The target is a cupin 2 conserved barrel domain protein from Oceanithermus: MEIIDASEATGAPARKVYDHPQGQALMVVLKPGETLRRHTAPVDIFIYVLEGEGVVHVGEASARVRPDLLVPCAAGVPHALENTGEAVLRALVVKLGAG

The starting binder is a nanobody: EVQLVESGGGLVQPGGSLRLSCAASGRTSSILYMAWYRQAPGKGRELVAGITSIGSTKYADSVKGRFTISRDNAKNTLYLQMNSLRPEDTAVYYCAAVLAVLTPVPGFSEKYFKYWGQGTLVTVSS

Folding the sequences together gives this model.
Amino acid sequence: MEIIDASEATGAPARKVYDHPQGQALMVVLKPGETLRRHTAPVDIFIYVLEGEGVVHVGEASARVRPDLLVPCAAGVPHALENTGEAVLRALVVKLGAG
Amino acid sequence: EVQLVESGGGLVQPGGSLRLSCAASGRTSSILYMAWYRQAPGKGRELVAGITSIGSTKYADSVKGRFTISRDNAKNTLYLQMNSLRPEDTAVYYCAAVLAVLTPVPGFSEKYFKYWGQGTLVTVSS
Repeated sequence: MEIIDASEATGAPARKVYDHPQGQALMVVLKPGETLRRHTAPVDIFIYVLEGEGVVHVGEASARVRPDLLVPCAAGVPHALENTGEAVLRALVVKLGAG
Repeated sequence: EVQLVESGGGLVQPGGSLRLSCAASGRTSSILYMAWYRQAPGKGRELVAGITSIGSTKYADSVKGRFTISRDNAKNTLYLQMNSLRPEDTAVYYCAAVLAVLTPVPGFSEKYFKYWGQGTLVTVSS
């Protein structure tokens, strides 16, 4: 049995915490005012908010997010995440399938 | 609560320039979109330009290439640089804001803008 402690993710805003042929998970940790810049993925993803609050951008739409919200994003659709709060924003990004 | 105060309007000759400012105060960290709207006499209010919190912009076709929207998040101030002004640009210009909400806001539709300034008059006349 393998246990991965994602609470200790460090370095750049996004760090891979699970890497498997059928999918990947990245921990995103943003300080107040930081942004995970707008980009695309070649596979479907979802963003699950664990802690903090901010704004998610998917395609041309945007919404406020808070913990326990899950935001799907289809392959090729641009997405971004902003920390608009005063505390750390932590989110898990799951990439579905092998690119 | 968000309060918006416009400034910079006035009388200018055709071909001239003006820079409008909109100071935002209150819960400005909740602002998702900001925009400039204008209303000419006897006309409905129309979008001039909008900007998102991440800097994406949209312009009315009638102002593309002449007007530039920008936003200084540190100062909570929205700007509209208006160049090559024409008489048809004569209007009251309004600053407007959309706050971030838990449901998707898909763009710059007027119905999502809940906060408005009092307006600043721009007159372009020779």

The site consists of target strands and their adjoining loops. With each chain numbered sequentially, the nanobody's CDR3 pairs backbone to backbone with the strand carrying target Ser62 and Arg64. CDR1 rests on target Val55 and Ser62, while CDR2 meets target His57 and Glu82. All structures and outcomes here are computed predictions, untested by experiment.

The first candidate changes the binder's tyrosine 33 to asparagine in CDR1, with alanine 100 to glutamate and threonine 103 to phenylalanine in CDR3. Tyr33 lies against target Ser62 and hydrogen-bonds to it, Ala100 contacts target Arg64, and Thr103 grazes target Ser62 and Ala63. The combination ranks worse than the starting design. No reliable binding arrangement emerges, though losing the tyrosine's packing may contribute.

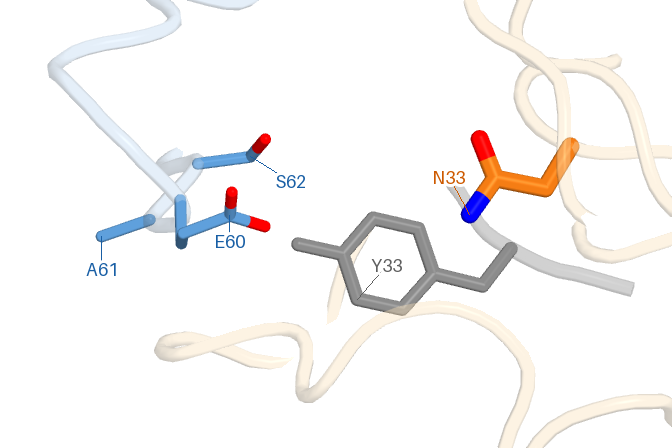
Tyrosine 33 (gray) to asparagine (orange), with target Glu60, Ala61 and Ser62 in blue. Dashes in these pictures mark polar contacts in a single prediction; the discussion ignores those that don't recur across predictions.

Serine 53 to tyrosine, in CDR2, comes with alanine 100 to tryptophan. Ser53 hydrogen-bonds to target Glu82, and Ala100 sits against target Arg64. The pair is predicted to be harmful. The binder's placement becomes uncertain, perhaps because large rings crowd spaces that held small side chains.

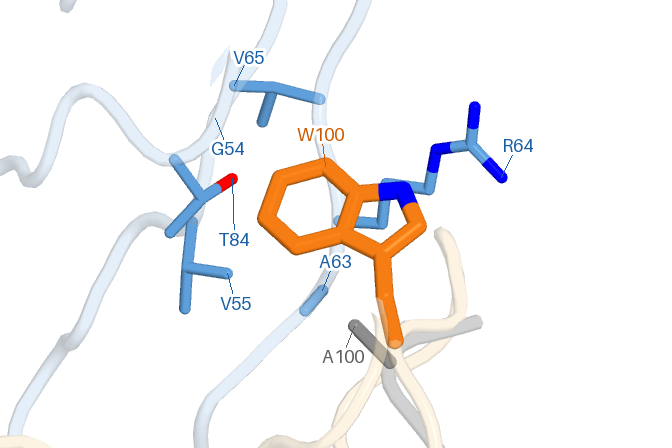
Alanine 100 to tryptophan, overlaid on the earlier pose, with target Val55, Arg64 and Thr84.

Leucine 32 to phenylalanine alters the CDR1 residue lying on target Val55 and Ser62. This candidate is predicted to bind more weakly. Its contacts are unresolved, but a flat ring may fit here less well than a branched chain.

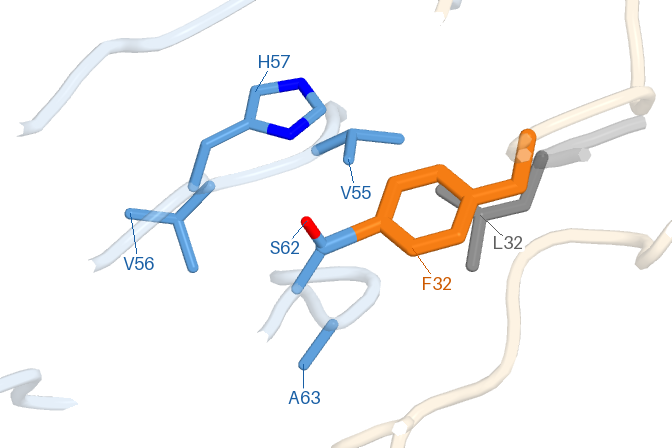
Leucine 32 to phenylalanine, near target Val55, His57 and Ser62.

Another candidate combines serine 53 to asparagine with valine 101 to glutamate. Ser53 bonds to target Glu82, while Val101 in CDR3 pairs its backbone with that of target Arg64. It ranks worse, with no dependable pose to show which mutation is responsible.

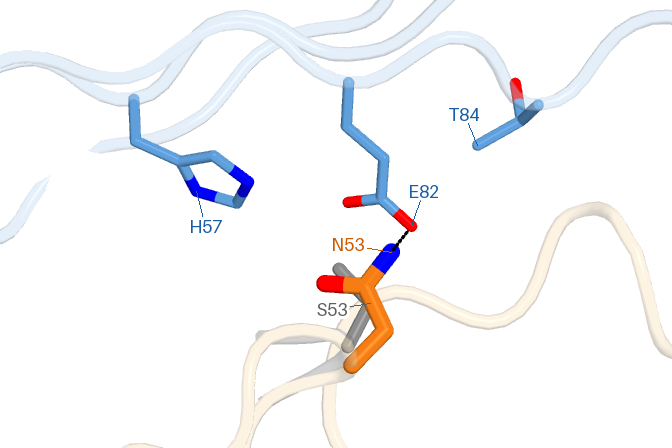
Serine 53 to asparagine, beside target His57, Glu82 and Thr84.

Serine 29 to asparagine in CDR1 accompanies isoleucine 54 to tyrosine in CDR2. Ser29 only brushes target Thr84, whereas Ile54 nestles against target His57 and Glu82. The predicted effect is damaging, and the starting design stays in place. Tyrosine may be too bulky, although the modelled complex is too uncertain to confirm this.

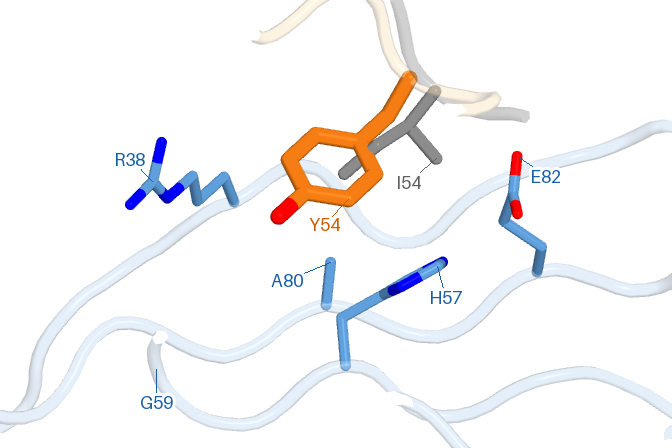
Isoleucine 54 to tyrosine, among target Arg38, His57 and Glu82.

Valine 101 to threonine changes a residue whose backbone bonds to target Arg64. The candidate ranks better and becomes the best design so far. That bond persists, and elsewhere binder Ile54 gains contact with target Arg38, and binder Pro104 with target Ala63. Threonine keeps valine's strand-favoring branched shape while adding a hydroxyl, which may let the loop settle differently.

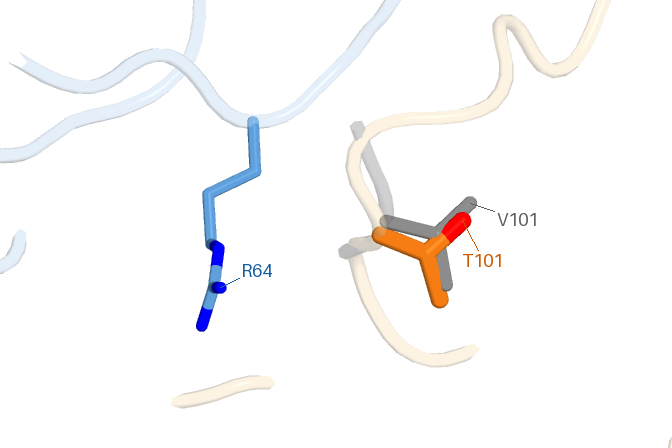
Valine 101 to threonine, with target Arg64.

On this background, isoleucine 54 to threonine joins threonine 103 to aspartate. Ile54 now touches target Arg38, His57 and Glu82, and Thr103 skims target Ser62 and Ala63. Predicted binding is far weaker, with no clear pose. A smaller, polar residue at 54 plausibly sacrifices packing, but the new charge at 103 could also matter.

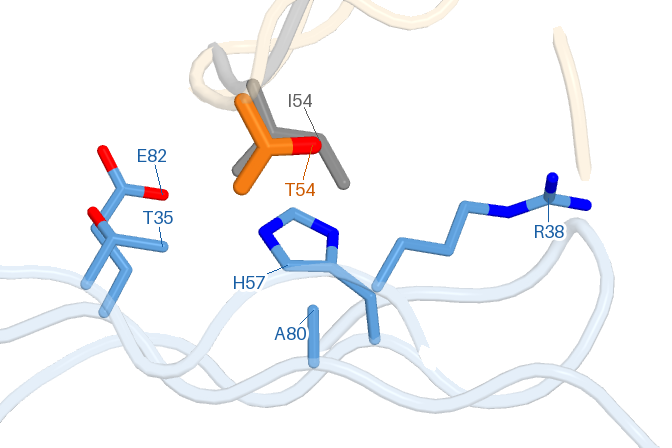
Isoleucine 54 to threonine, near target Arg38, His57 and Glu82.

Two CDR3 mutations follow, threonine 103 to valine and phenylalanine 108 to tyrosine. Thr103 scarcely reaches target Ser62 and Ala63, and Phe108 has no lasting target contact. Together they rank far worse. The contacts do not explain this; either residue might support the loop's shape.

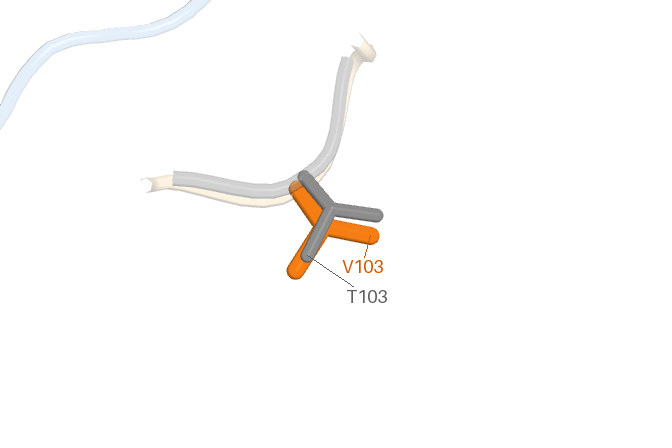
Threonine 103 to valine, with no target residue near enough to be drawn.

Isoleucine 54 to valine removes one carbon from the side chain touching target Arg38, His57 and Glu82. The mutation is predicted to be harmful. The binder no longer docks convincingly, suggesting that isoleucine's full reach matters.

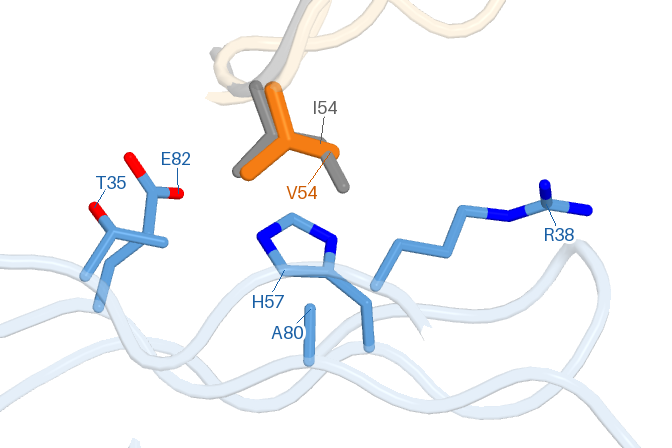
Isoleucine 54 to valine, facing target Arg38, His57 and Glu82.

Leucine 32 to tyrosine revisits the contact with target Val55 and Ser62. It ranks far worse and leaves the interface undefined. Taken with the phenylalanine result, this suggests that the position accommodates aromatic rings poorly.

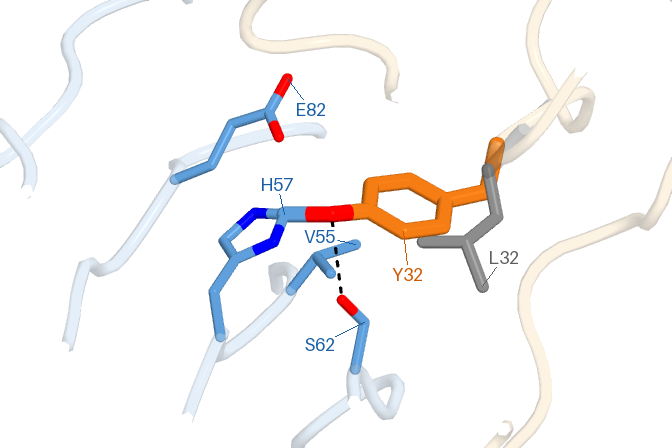
Leucine 32 to tyrosine, with target Val55, His57, Ser62 and Glu82.

Alanine 100 to proline is paired with proline 106 to tryptophan, both in CDR3. In the best design so far, Ala100 only grazes target Val55 and Arg64, as Pro106 does target Glu60 and Ala61. The pair is predicted to be advantageous and is kept. Pro100 packs against target Val55 and Arg64, and Trp106 against target Ala61, although binder Pro104 loses its contact with target Ala63. Either new nonpolar contact could help, and proline may also stiffen the loop just before its backbone pairing.

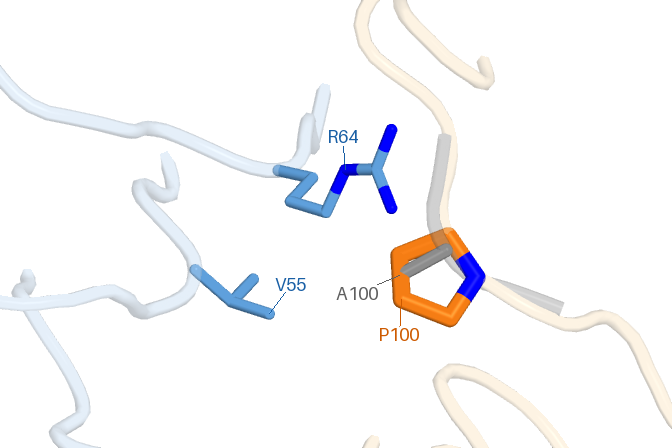
Alanine 100 to proline, beside target Val55 and Arg64.

The next candidate carries isoleucine 54 to valine, proline 100 to glutamate and valine 105 to threonine. Ile54 contacts target Arg38, His57 and Glu82, Pro100 covers target Val55 and Arg64, and Val105 in CDR3 pairs with the backbone of target Ser62. It is predicted to bind far more weakly and cannot be placed reliably. Valine at 54 is already unfavorable alone, and the two polar substitutions may add to the cost.

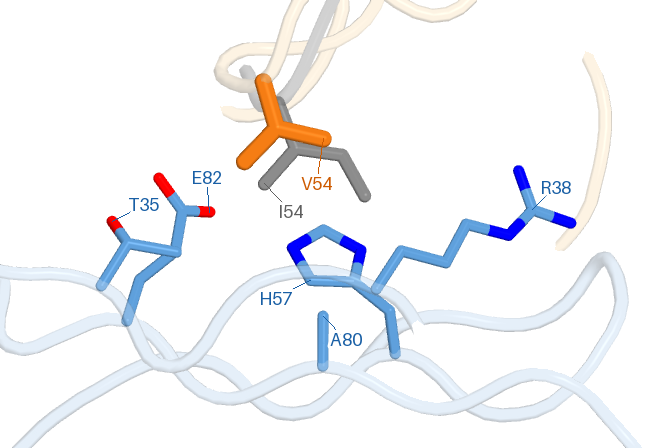
Isoleucine 54 to valine, overlaid on the earlier pose, with target Arg38, His57 and Glu82.

Threonine 101 to aspartate puts a negative charge on the backbone partner of target Arg64. The result ranks worse. The backbone bond survives, but no salt bridge to the arginine appears. Aspartate's lower preference for extended strands is one possible explanation.

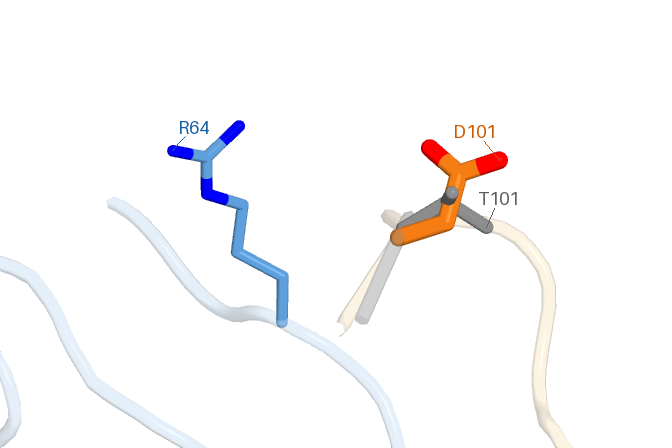
Threonine 101 to aspartate, with target Arg64.

Tyrosine 33 to lysine comes with serine 56 to glutamine in CDR2. Tyr33 packs against and bonds to target Ser62, while Ser56 hydrogen-bonds to target Arg38. These mutations are predicted to be helpful together, and both carry forward. Lys33 bonds to the backbone of target Glu60, and Gln56 lies against target Arg38. Flexible polar side chains may suit these target loops, though neither mutation can be credited alone.

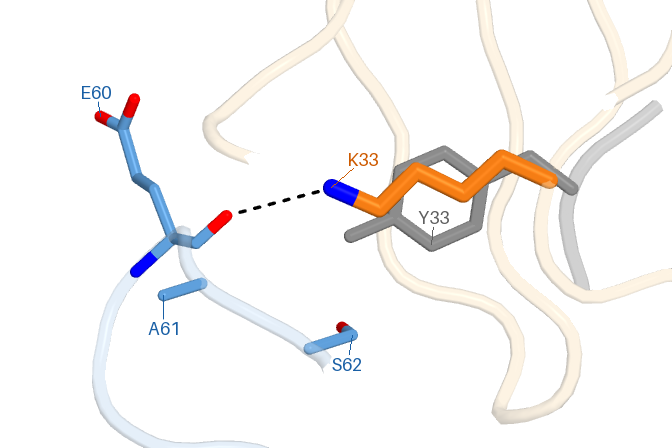
Tyrosine 33 to lysine, near target Glu60, Ala61 and Ser62.

Leucine 32 to asparagine, proline 100 to tyrosine and valine 105 to histidine arrive together. Leu32 touches target Val55 and Ser62, Pro100 touches target Val55 and Arg64, and Val105 bonds to the backbone of target Ser62. The set is predicted to be very damaging. No trustworthy pose remains, possibly because compact nonpolar side chains are replaced across the middle of the interface.

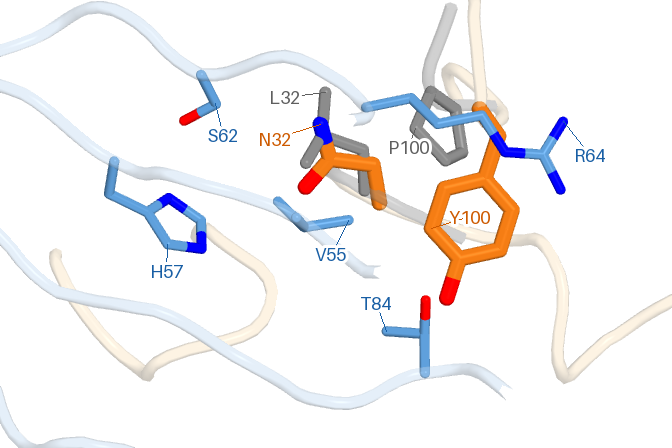
Proline 100 to tyrosine and leucine 32 to asparagine, overlaid on the earlier pose, with target Val55, Ser62 and Arg64.

Leucine 32 to threonine and leucine 102 to glutamine alter, respectively, the CDR1 contact with target Val55 and Ser62 and a CDR3 contact with target Arg64. This candidate ranks far worse. Its binding geometry is unclear, but lost hydrophobic surface at either position is a plausible cause.

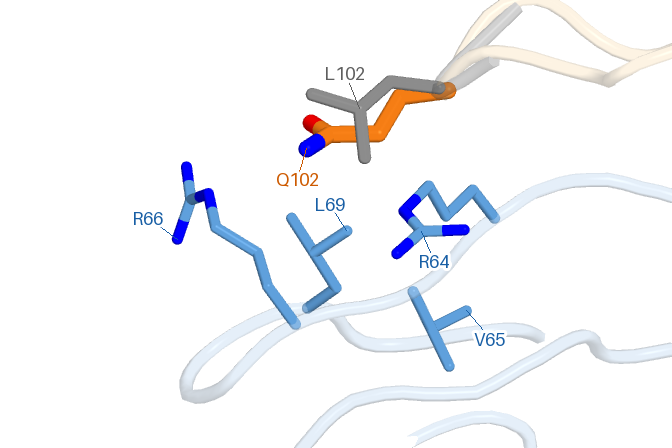
Leucine 102 to glutamine, with target Arg64, Val65, Arg66 and Leu69.

Serine 30 to arginine in CDR1 joins leucine 102 to tryptophan and valine 105 to isoleucine. Ser30 makes no consistent contact, Leu102 leans on target Arg64, and Val105 pairs with the backbone of target Ser62. The candidate is predicted to bind more tightly, and all three mutations are kept. Arg30 bonds to the backbone of target Thr84, and Trp102 spreads across target Arg64, Val65, Arg66 and Leu69. Ile105 retains the backbone pairing, while binder Leu32 loses contact with target Val55. The broad indole ring, well suited to lying on arginine and aliphatic side chains, may contribute alongside the new hydrogen bond.

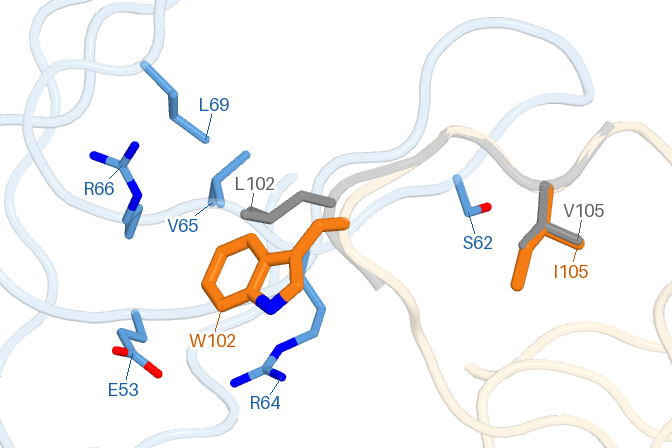
Leucine 102 to tryptophan and valine 105 to isoleucine, with target Ser62, Arg64, Val65, Arg66 and Leu69.

This design is the best overall, ranking far better than the start, with moderate confidence in its predicted interface: EVQLVESGGGLVQPGGSLRLSCAASGRTSRILKMAWYRQAPGKGRELVAGITSIGQTKYADSVKGRFTISRDNAKNTLYLQMNSLRPEDTAVYYCAAVLPTWTPIWGFSEKYFKYWGQGTLVTVSS

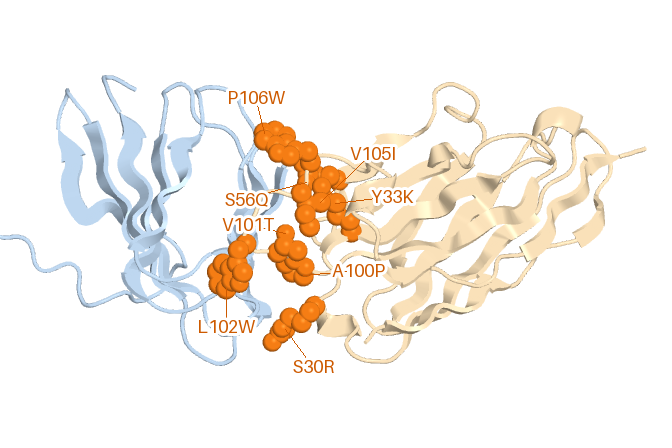
The final complex, with the target pale blue, the binder pale orange and side chains that differ from the start as orange spheres.

The predictions favor a binder whose CDR3 pairs backbone to backbone with the target, through positions 101, 105 and 107 to target Arg64, Ser62 and Glu60. They prefer branched side chains at the first two, threonine at 101 and valine or isoleucine at 105. Around this pairing, they favor keeping the binder's Leu32 and Ile54 for close packing, and probably Ser53 for its bond to target Glu82.

Other preferences rest on combined mutations: a compact proline at 100, broad tryptophans at 102 and 106, and long polar side chains at 30, 33 and 56 that reach the target's loops. The predictions argue against aromatic rings at 32, a shorter side chain at 54 and aspartate at 101. Less directly, they discourage glutamate or aromatic residues at 100 and replacement of Thr103, despite its slight contact with the target.